# Editing a minibinder against a bacterial MmcQ-like protein

The surface covered on this bacterial MmcQ-like protein combined exposed aromatic and methionine side chains with a cluster of positive charges. Loops, strands and helices all contributed to it, and a 71-residue, three-helix minibinder lay across it. All structures and binding outcomes here were computed, and none was measured experimentally.

Target: MDRAGVGKVCLALPGVTLDHPFGEDHDTYKVGGKMFAMVGGHGGVSFKVSDIAYEVLTDTGRAAPAPYMARAKWVHLSDPADWPDDELAEHLATAHGLVAGKLTRKARAELGLS

Starting binder: NEGEKSEDERFEDQFNEIADVMSIMRKSKNPQVKKYWREIKAMLLNGVDIEEVAKEAIKLKKKAIKILAAQ

Structure prediction before any mutation:
Amino acid sequence: MDRAGVGKVCLALPGVTLDHPFGEDHDTYKVGGKMFAMVGGHGGVSFKVSDIAYEVLTDTGRAAPAPYMARAKWVHLSDPADWPDDELAEHLATAHGLVAGKLTRKARAELGLS
Amino acid sequence: NEGEKSEDERFEDQFNEIADVMSIMRKSKNPQVKKYWREIKAMLLNGVDIEEVAKEAIKLKKKAIKILAAQ
Repeated sequence: MDRAGVGKVCLALPGVTLDHPFGEDHDTYKVGGKMFAMVGGHGGVSFKVSDIAYEVLTDTGRAAPAPYMARAKWVHLSDPADWPDDELAEHLATAHGLVAGKLTRKARAELGLS
Repeated sequence: NEGEKSEDERFEDQFNEIADVMSIMRKSKNPQVKKYWREIKAMLLNGVDIEEVAKEAIKLKKKAIKILAAQ
């Protein structure tokens, strides 16, 4: 999928907002005000993963450690079209769930996530 | 995330805080507040430590609030 495809997948998830804190051409997808995925100015995508997925993806070279965000277990794809669309969509939904799961019960309820 | 999550969670929280500040500043039409946004972005691009960037962002946010309140 391309930048528009990533946006469509992310915005279909519950409680998602789009923002541009880092510039007009840097899409930042948030749930409950917390970032879970970003599309950079060059069309690369970064997203949150589990500790296990981080090790597997970076060790196999399927994804790179995300710039600035590797310590928070974010990975980066230079070209999201390199992955099957359904695999990337599943990872974006997982990133959303990881970030949403750290929200308070009240915040999740207000967003319709619980 | 299975072990010591507080340090990595603090790092992630600091990055989200930087993003929230930058979002507010980017939406401003005030030229000085736009300059603060560019200053924070330059710190990130130059690889300044995230804890230091977060401190500066909070400081510049306070200045931006004061400027906008005076308009």

The binder's first helix made most of the contacts. Its acidic E7, D8 and E12 faced the target's K48, R71, K73 and K102, while its F15, A19 and M22 covered a nonpolar patch formed by target P21, F22, M35, Y68 and M69. The second helix also reached target F22. Every edit below was made in the binder, and each mutant was compared with the current lead, initially the starting design.

## M22F

M22F was predicted to be severely damaging. In the first helix, phenylalanine rested on target P21 and F22 as methionine had, but binder S23 lost its packing against P21, and binder W37 and L44 lost theirs against F22. The rigid ring may have crowded its neighbors off the loop.

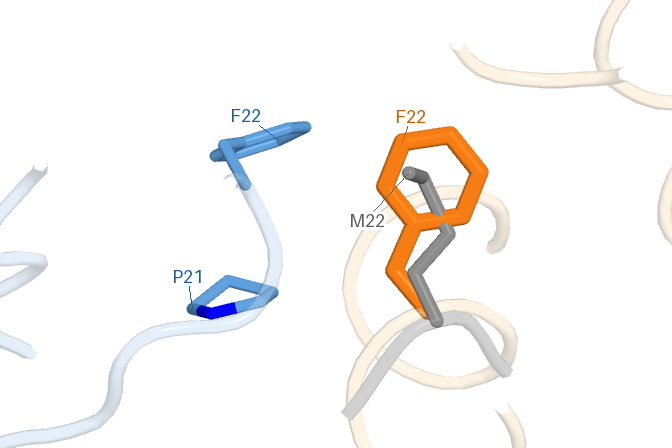
M22F beside target P21 and F22, with the old side chain gray, the new one orange and target residues blue. These views use one predicted model apiece and draw its polar contacts as dashes; only those that persist from model to model count as bonds in the text.

## M22S

Predicted affinity fell with M22S. Serine still reached target P21 but no longer touched target F22. Together, the two substitutions suggested that this site needed methionine's combination of nonpolar reach and flexibility.

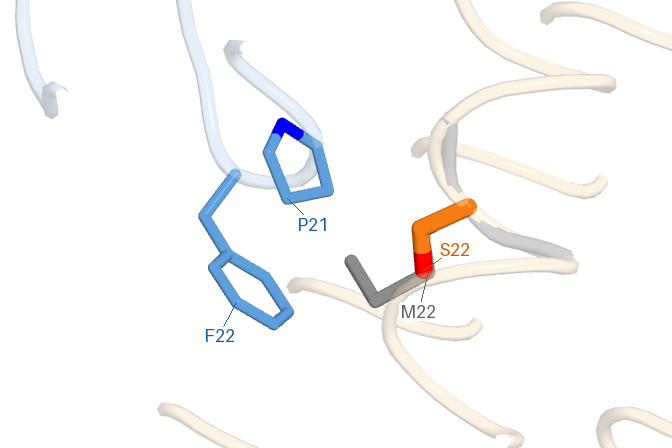
M22S beside target P21 and F22.

## R26S

R26S was predicted to be tolerated. Serine, late in the first helix, kept the hydrogen bond to the backbone of target H20 but gave up arginine's packing on H20, G23 and E24. Binder L44 also lost contact with target F22. The long arginine apparently added little.

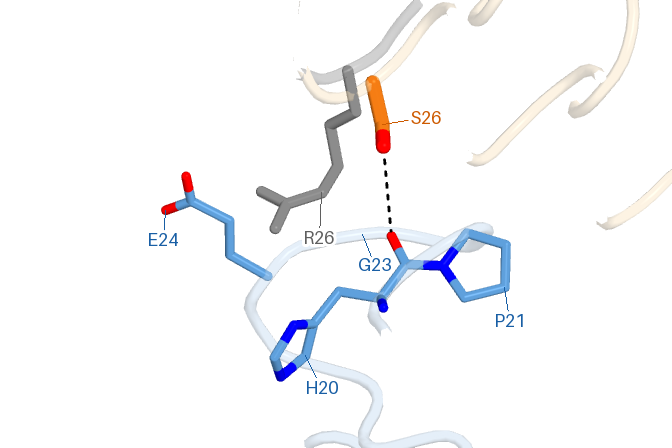
R26S with target H20, P21, G23 and E24.

## D8W+F15A+M22Y

D8W+F15A+M22Y was computed to be strongly unfavorable, and the mutant could not be placed reliably on the target. These first-helix edits removed an aspartate paired with target R71 and K73, cut away a ring covering the nonpolar patch, and put another aromatic at position 22. Any of them could have contributed.

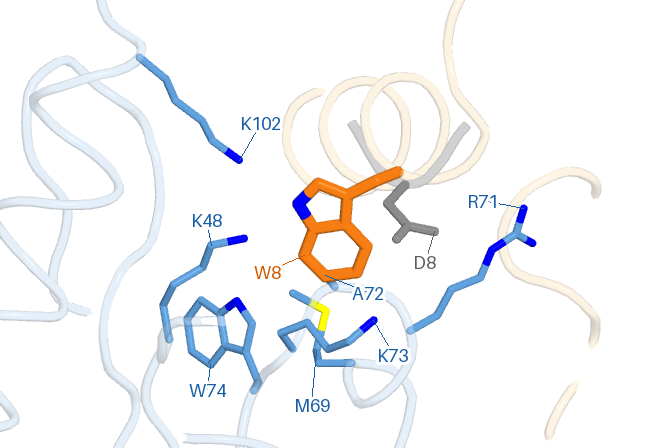
D8W, with the mutant overlaid on the earlier pose, near target K48, R71, K73 and K102.

## E9D

E9D left predicted affinity essentially unchanged. The first-helix glutamate had only grazed target K102, whereas aspartate formed a salt bridge with it. Exposed ion pairs often gain little because both partners must shed water, which may have applied here.

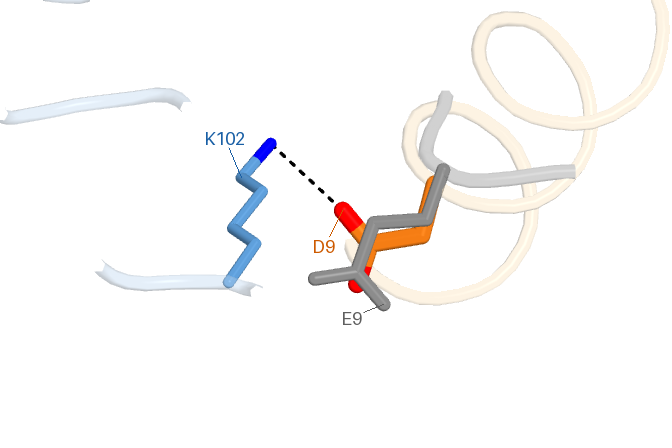
E9D beside target K102.

## N16V+A19M

Predicted affinity dropped sharply with N16V+A19M, and no dependable pose emerged. Midway along the first helix, N16 had packed on target K34 and hydrogen-bonded to the M35 backbone, while A19 had nestled among target P21, F22 and M35. Valine's side chain cannot hydrogen-bond, and methionine may have been too long for the space, but the two effects were not separated.

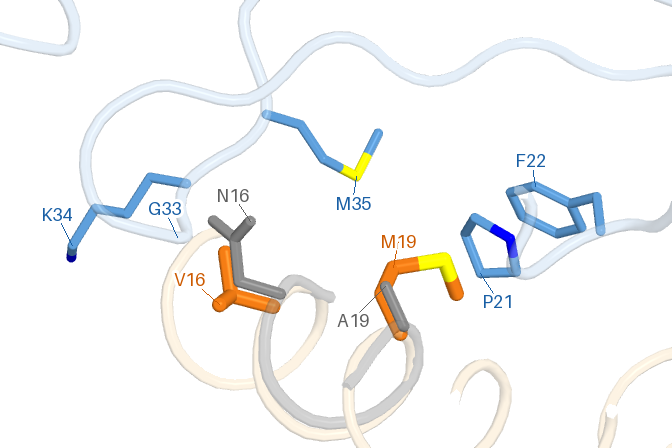
A19M and N16V with target P21, F22, G33, K34 and M35.

## F11Y+A19V+M43Q

F11Y+A19V+M43Q was predicted to be harmful. Binder F11 had packed on target R71 and A72; tyrosine instead lay against R71 and Y68 and hydrogen-bonded to the Y68 backbone. Valine kept alanine's partners, and second-helix position 43 remained off the interface.

Elsewhere, binder R26 gained contact with target P21, but binder S23, K27 and W37 lost contacts with target P21, D19 and G23, respectively. The binder may have shifted, though no single edit could be blamed.

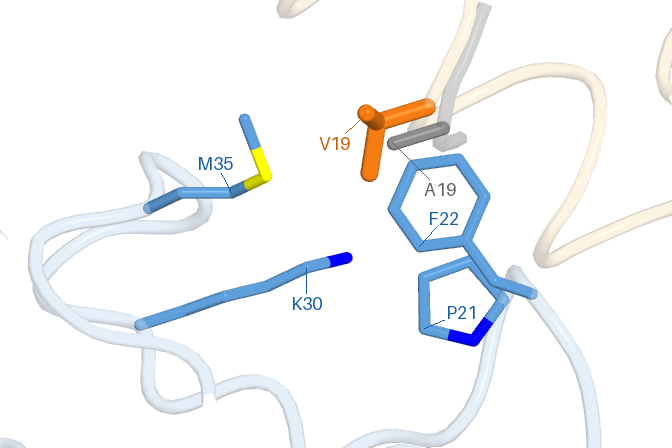
A19V with target P21, F22, K30 and M35.

## D8E+I50L+V53I

Predicted affinity rose with D8E+I50L+V53I, and this mutant became the current lead. Binder D8 had paired with target R71 and K73. The longer glutamate paired with K48 and K102 and packed on A72 and K73, despite approaching the like-charged target D51.

In the third helix, positions 50 and 53 had made no lasting target contact, but L50 and I53 both packed on target Y68. Binder L44 also gained packing there, and V48 gained a backbone hydrogen bond. Enclosing the tyrosine and repositioning the charge were both plausible sources of the gain.

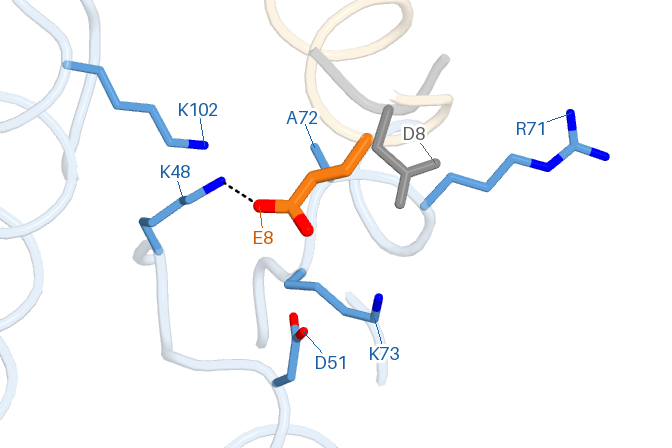
D8E among target K48, D51, R71, A72, K73 and K102.

## L68I

L68I was predicted to be harmless. Neither side chain at this third-helix position engaged the target. The salt bridge from binder K27 to target D19 disappeared without an evident penalty, suggesting that it was dispensable.

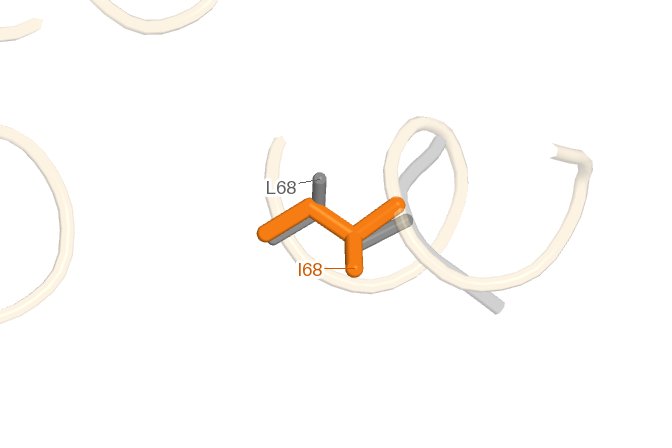
L68I, with no target residue close enough to be drawn.

## I53Q

I53Q was computed to be unfavorable. Glutamine abandoned isoleucine's packing on target Y68, and binder L44 lost its backbone hydrogen bond to that residue. Contacts from binder R26 to target E24 and binder K27 to target D19 also vanished. This single edit supported the idea that the tyrosine was better served by a nonpolar neighbor at position 53.

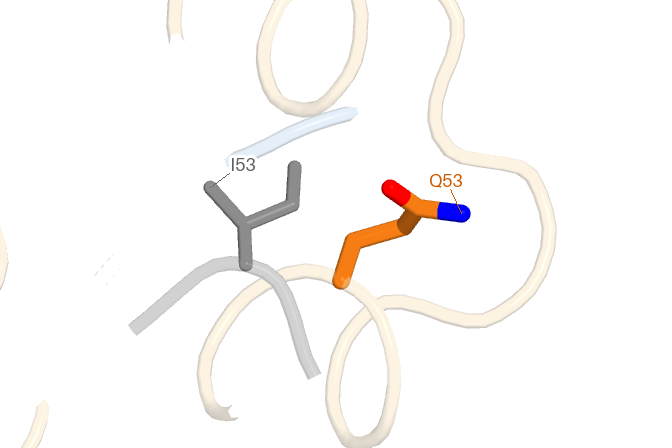
I53Q, with the old binder overlaid on the new pose and no target residue close enough to be drawn.

## N16D+K41F

With N16D+K41F, predicted affinity was lower. Aspartate preserved asparagine's contacts with target K34 and M35. In the second helix, phenylalanine only brushed target F22, to whose backbone lysine had hydrogen-bonded. Binder W37 also lost target G23, and I53 lost target Y68. The cost may have come from this wider loosening, which could not be assigned to either edit.

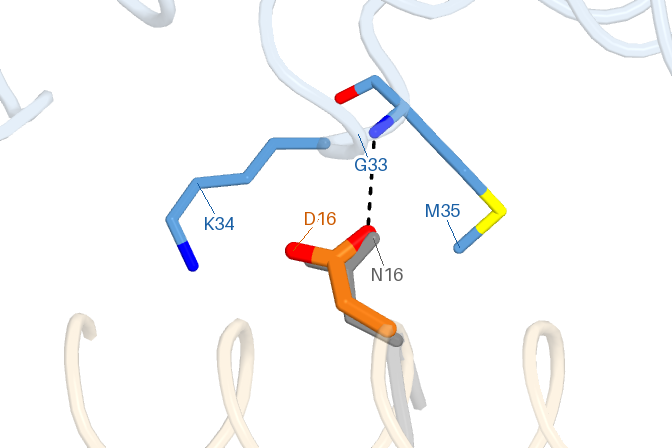
N16D beside target G33, K34 and M35.

## E12D+A19G

E12D+A19G was predicted to be damaging. Aspartate kept the salt bridges to target K48 and K102 but lost the packing on K48. Glycine scarcely reached target P21, F22 and M35, which alanine had contacted, and glycine also tends to destabilize helices. Although binder N16 gained packing on target M35, binder L44, V48 and I53 each lost a contact with target Y68. Shortening both side chains may have left the binder less well seated.

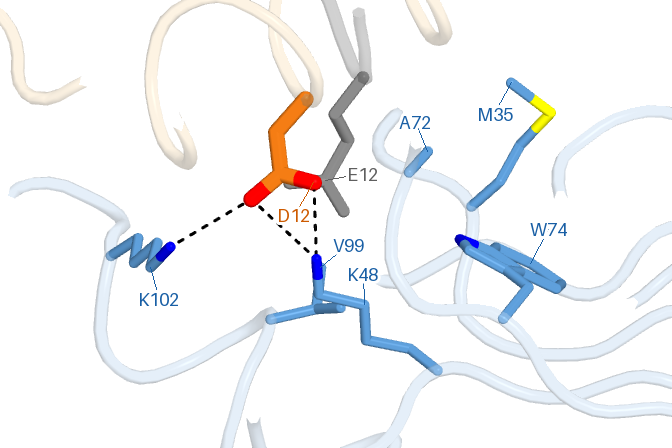
E12D with target M35, K48, A72, W74, V99 and K102.

## A19V+L44F

Predicted affinity held steady with A19V+L44F. Valine retained alanine's three partners, while phenylalanine in the second helix retained leucine's packing on target F22 and Y68 and its backbone hydrogen bond. Only the packing of binder S23 on target P21 was lost. Valine could therefore be accommodated at position 19, at least in this combination.

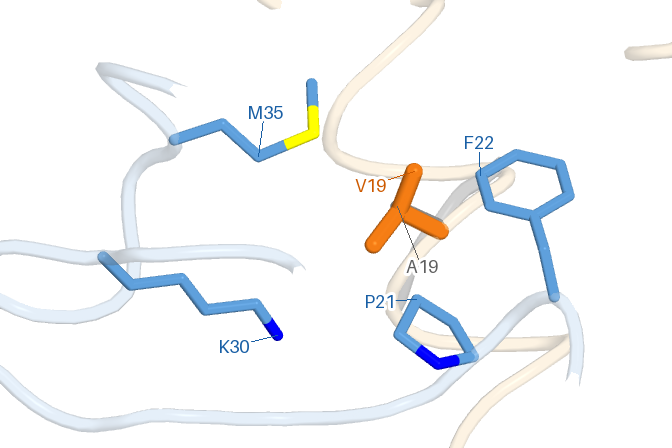
A19V with target P21, F22, K30 and M35.

## F11T

F11T was predicted to be advantageous and was carried forward. In the current lead, the first-helix phenylalanine had packed only on target R71, whereas threonine touched M69, R71 and A72. The smaller side chain probably let the helix settle closer to these residues.

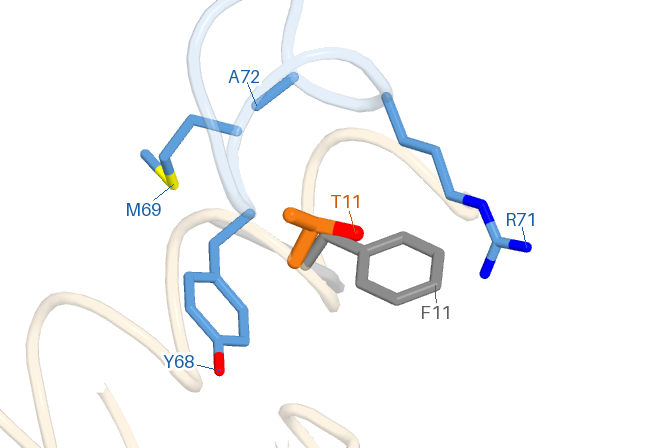
F11T with target Y68, M69, R71 and A72.

## F15M+V21A

Predicted affinity was higher with F15M+V21A, which became the current lead. Binder F15 had touched target F22, M35, M38, Y68 and M69, but methionine kept only M69, and binder T11 lost its own M69 contact. First-helix position 21 stayed off the interface.

The contacts did not explain the gain. Methionine's flexibility or alanine's preference for helices might have helped, but neither edit was tested alone.

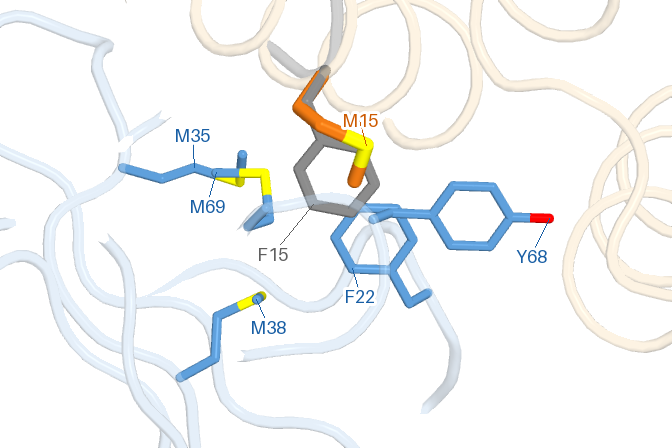
F15M with target F22, M35, M38, Y68 and M69.

## E12Y+D20S+L44T

E12Y+D20S+L44T was computed to be unfavorable. Tyrosine traded salt bridges with target K48 and K102 for packing on M69 and W74 and a hydrogen bond to the M35 backbone. Serine lost aspartate's salt bridge to target K30. Threonine only skimmed target Y68, where leucine had engaged both Y68 and F22. Binder E8 also lost its pairing with target K102. The combined losses probably outweighed tyrosine's new contacts.

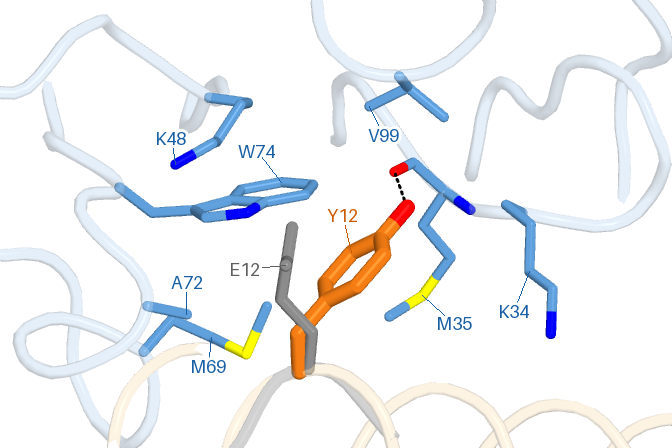
E12Y with target K34, M35, K48, M69, A72 and W74.

## L45D+L68I

L45D+L68I was predicted to be tolerated. These second- and third-helix positions made no sustained target contact before or after. Binder K41 lost its hydrogen bond to the backbone of target F22, so that bond appeared nonessential.

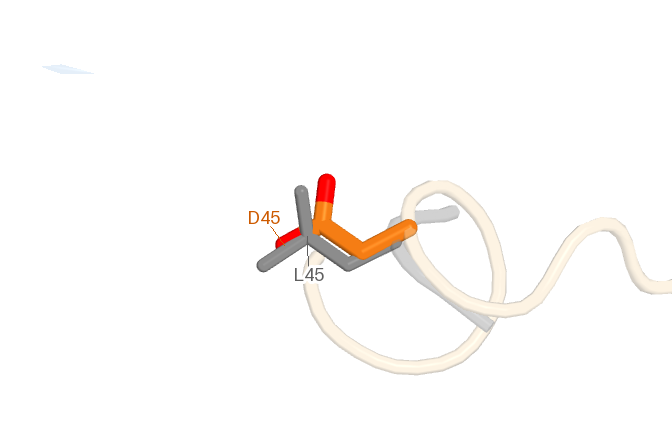
L45D, with no target residue close enough to be drawn.

## E7Q+E12Q+L50E

Predicted affinity barely moved with E7Q+E12Q+L50E. Binder Q7 still packed on target R71 but lost the salt bridge, while E50 formed one with R71 and kept leucine's packing on Y68. Binder Q12 exchanged its lysine partners for packing on target W74 and hydrogen bonds to W74 and the M35 backbone. Binder E8 lost target K102, and M15 gained target Y68. The new interactions may have offset the lost ones.

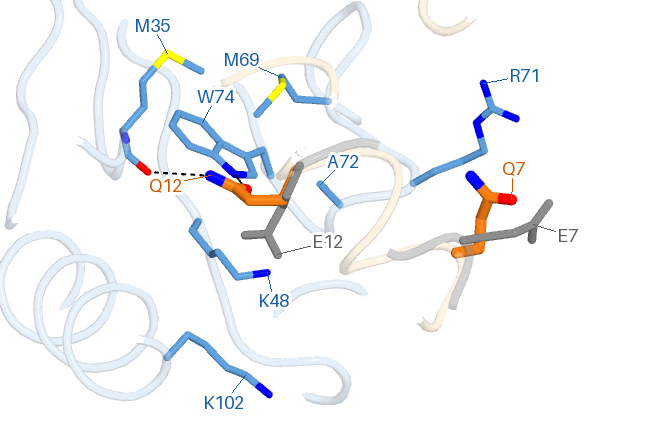
E12Q and E7Q with target M35, K48, R71, W74 and K102.

## The final design

The best design overall carried D8E+F11T+F15M+V21A+I50L+V53I. Its predicted affinity was much higher than that of the starting binder, and its interface was modelled with confidence.

Final binder: NEGEKSEEERTEDQMNEIADAMSIMRKSKNPQVKKYWREIKAMLLNGVDLEEIAKEAIKLKKKAIKILAAQ

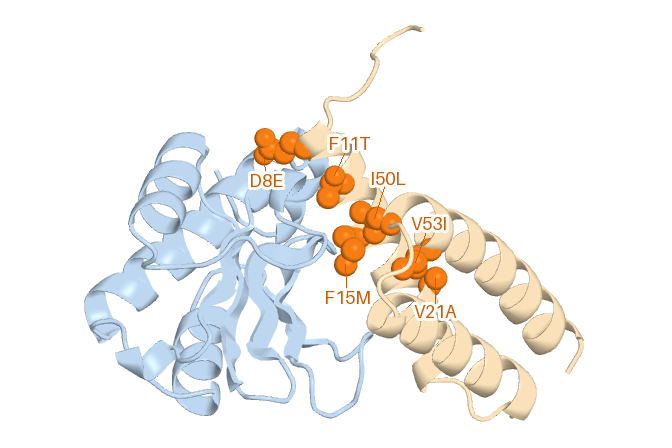
The final complex, with the target pale blue, the binder pale orange and side chains that differ from the start shown as orange spheres.

## What this target wants from a binder

At the target's P21, F22 and M35, the predictions favored a close nonpolar fit: methionine at binder position 22 and alanine, or possibly valine, at 19. Both phenylalanine and serine at 22 were predicted to be harmful, and glycine or methionine at 19 appeared only in unfavorable combinations. Binder N16 and D20 supplied neighboring polar contacts to the target's M35 backbone and K30.

Around target Y68, the predictions favored enclosure by binder L44, the V48 backbone, L50 and I53, with the clearest evidence for keeping position 53 nonpolar. Near target M69 and A72, they favored threonine over phenylalanine at binder position 11 and, less certainly, methionine at 15.

The target's basic cluster was met by glutamates at binder positions 7, 8 and 12, although glutamines at 7 and 12 were predicted to be tolerated alongside E50. Overall, the predictions favored fitting moderately sized side chains around the target's exposed rings, and gave no support to adding aromatic bulk or peripheral salt bridges.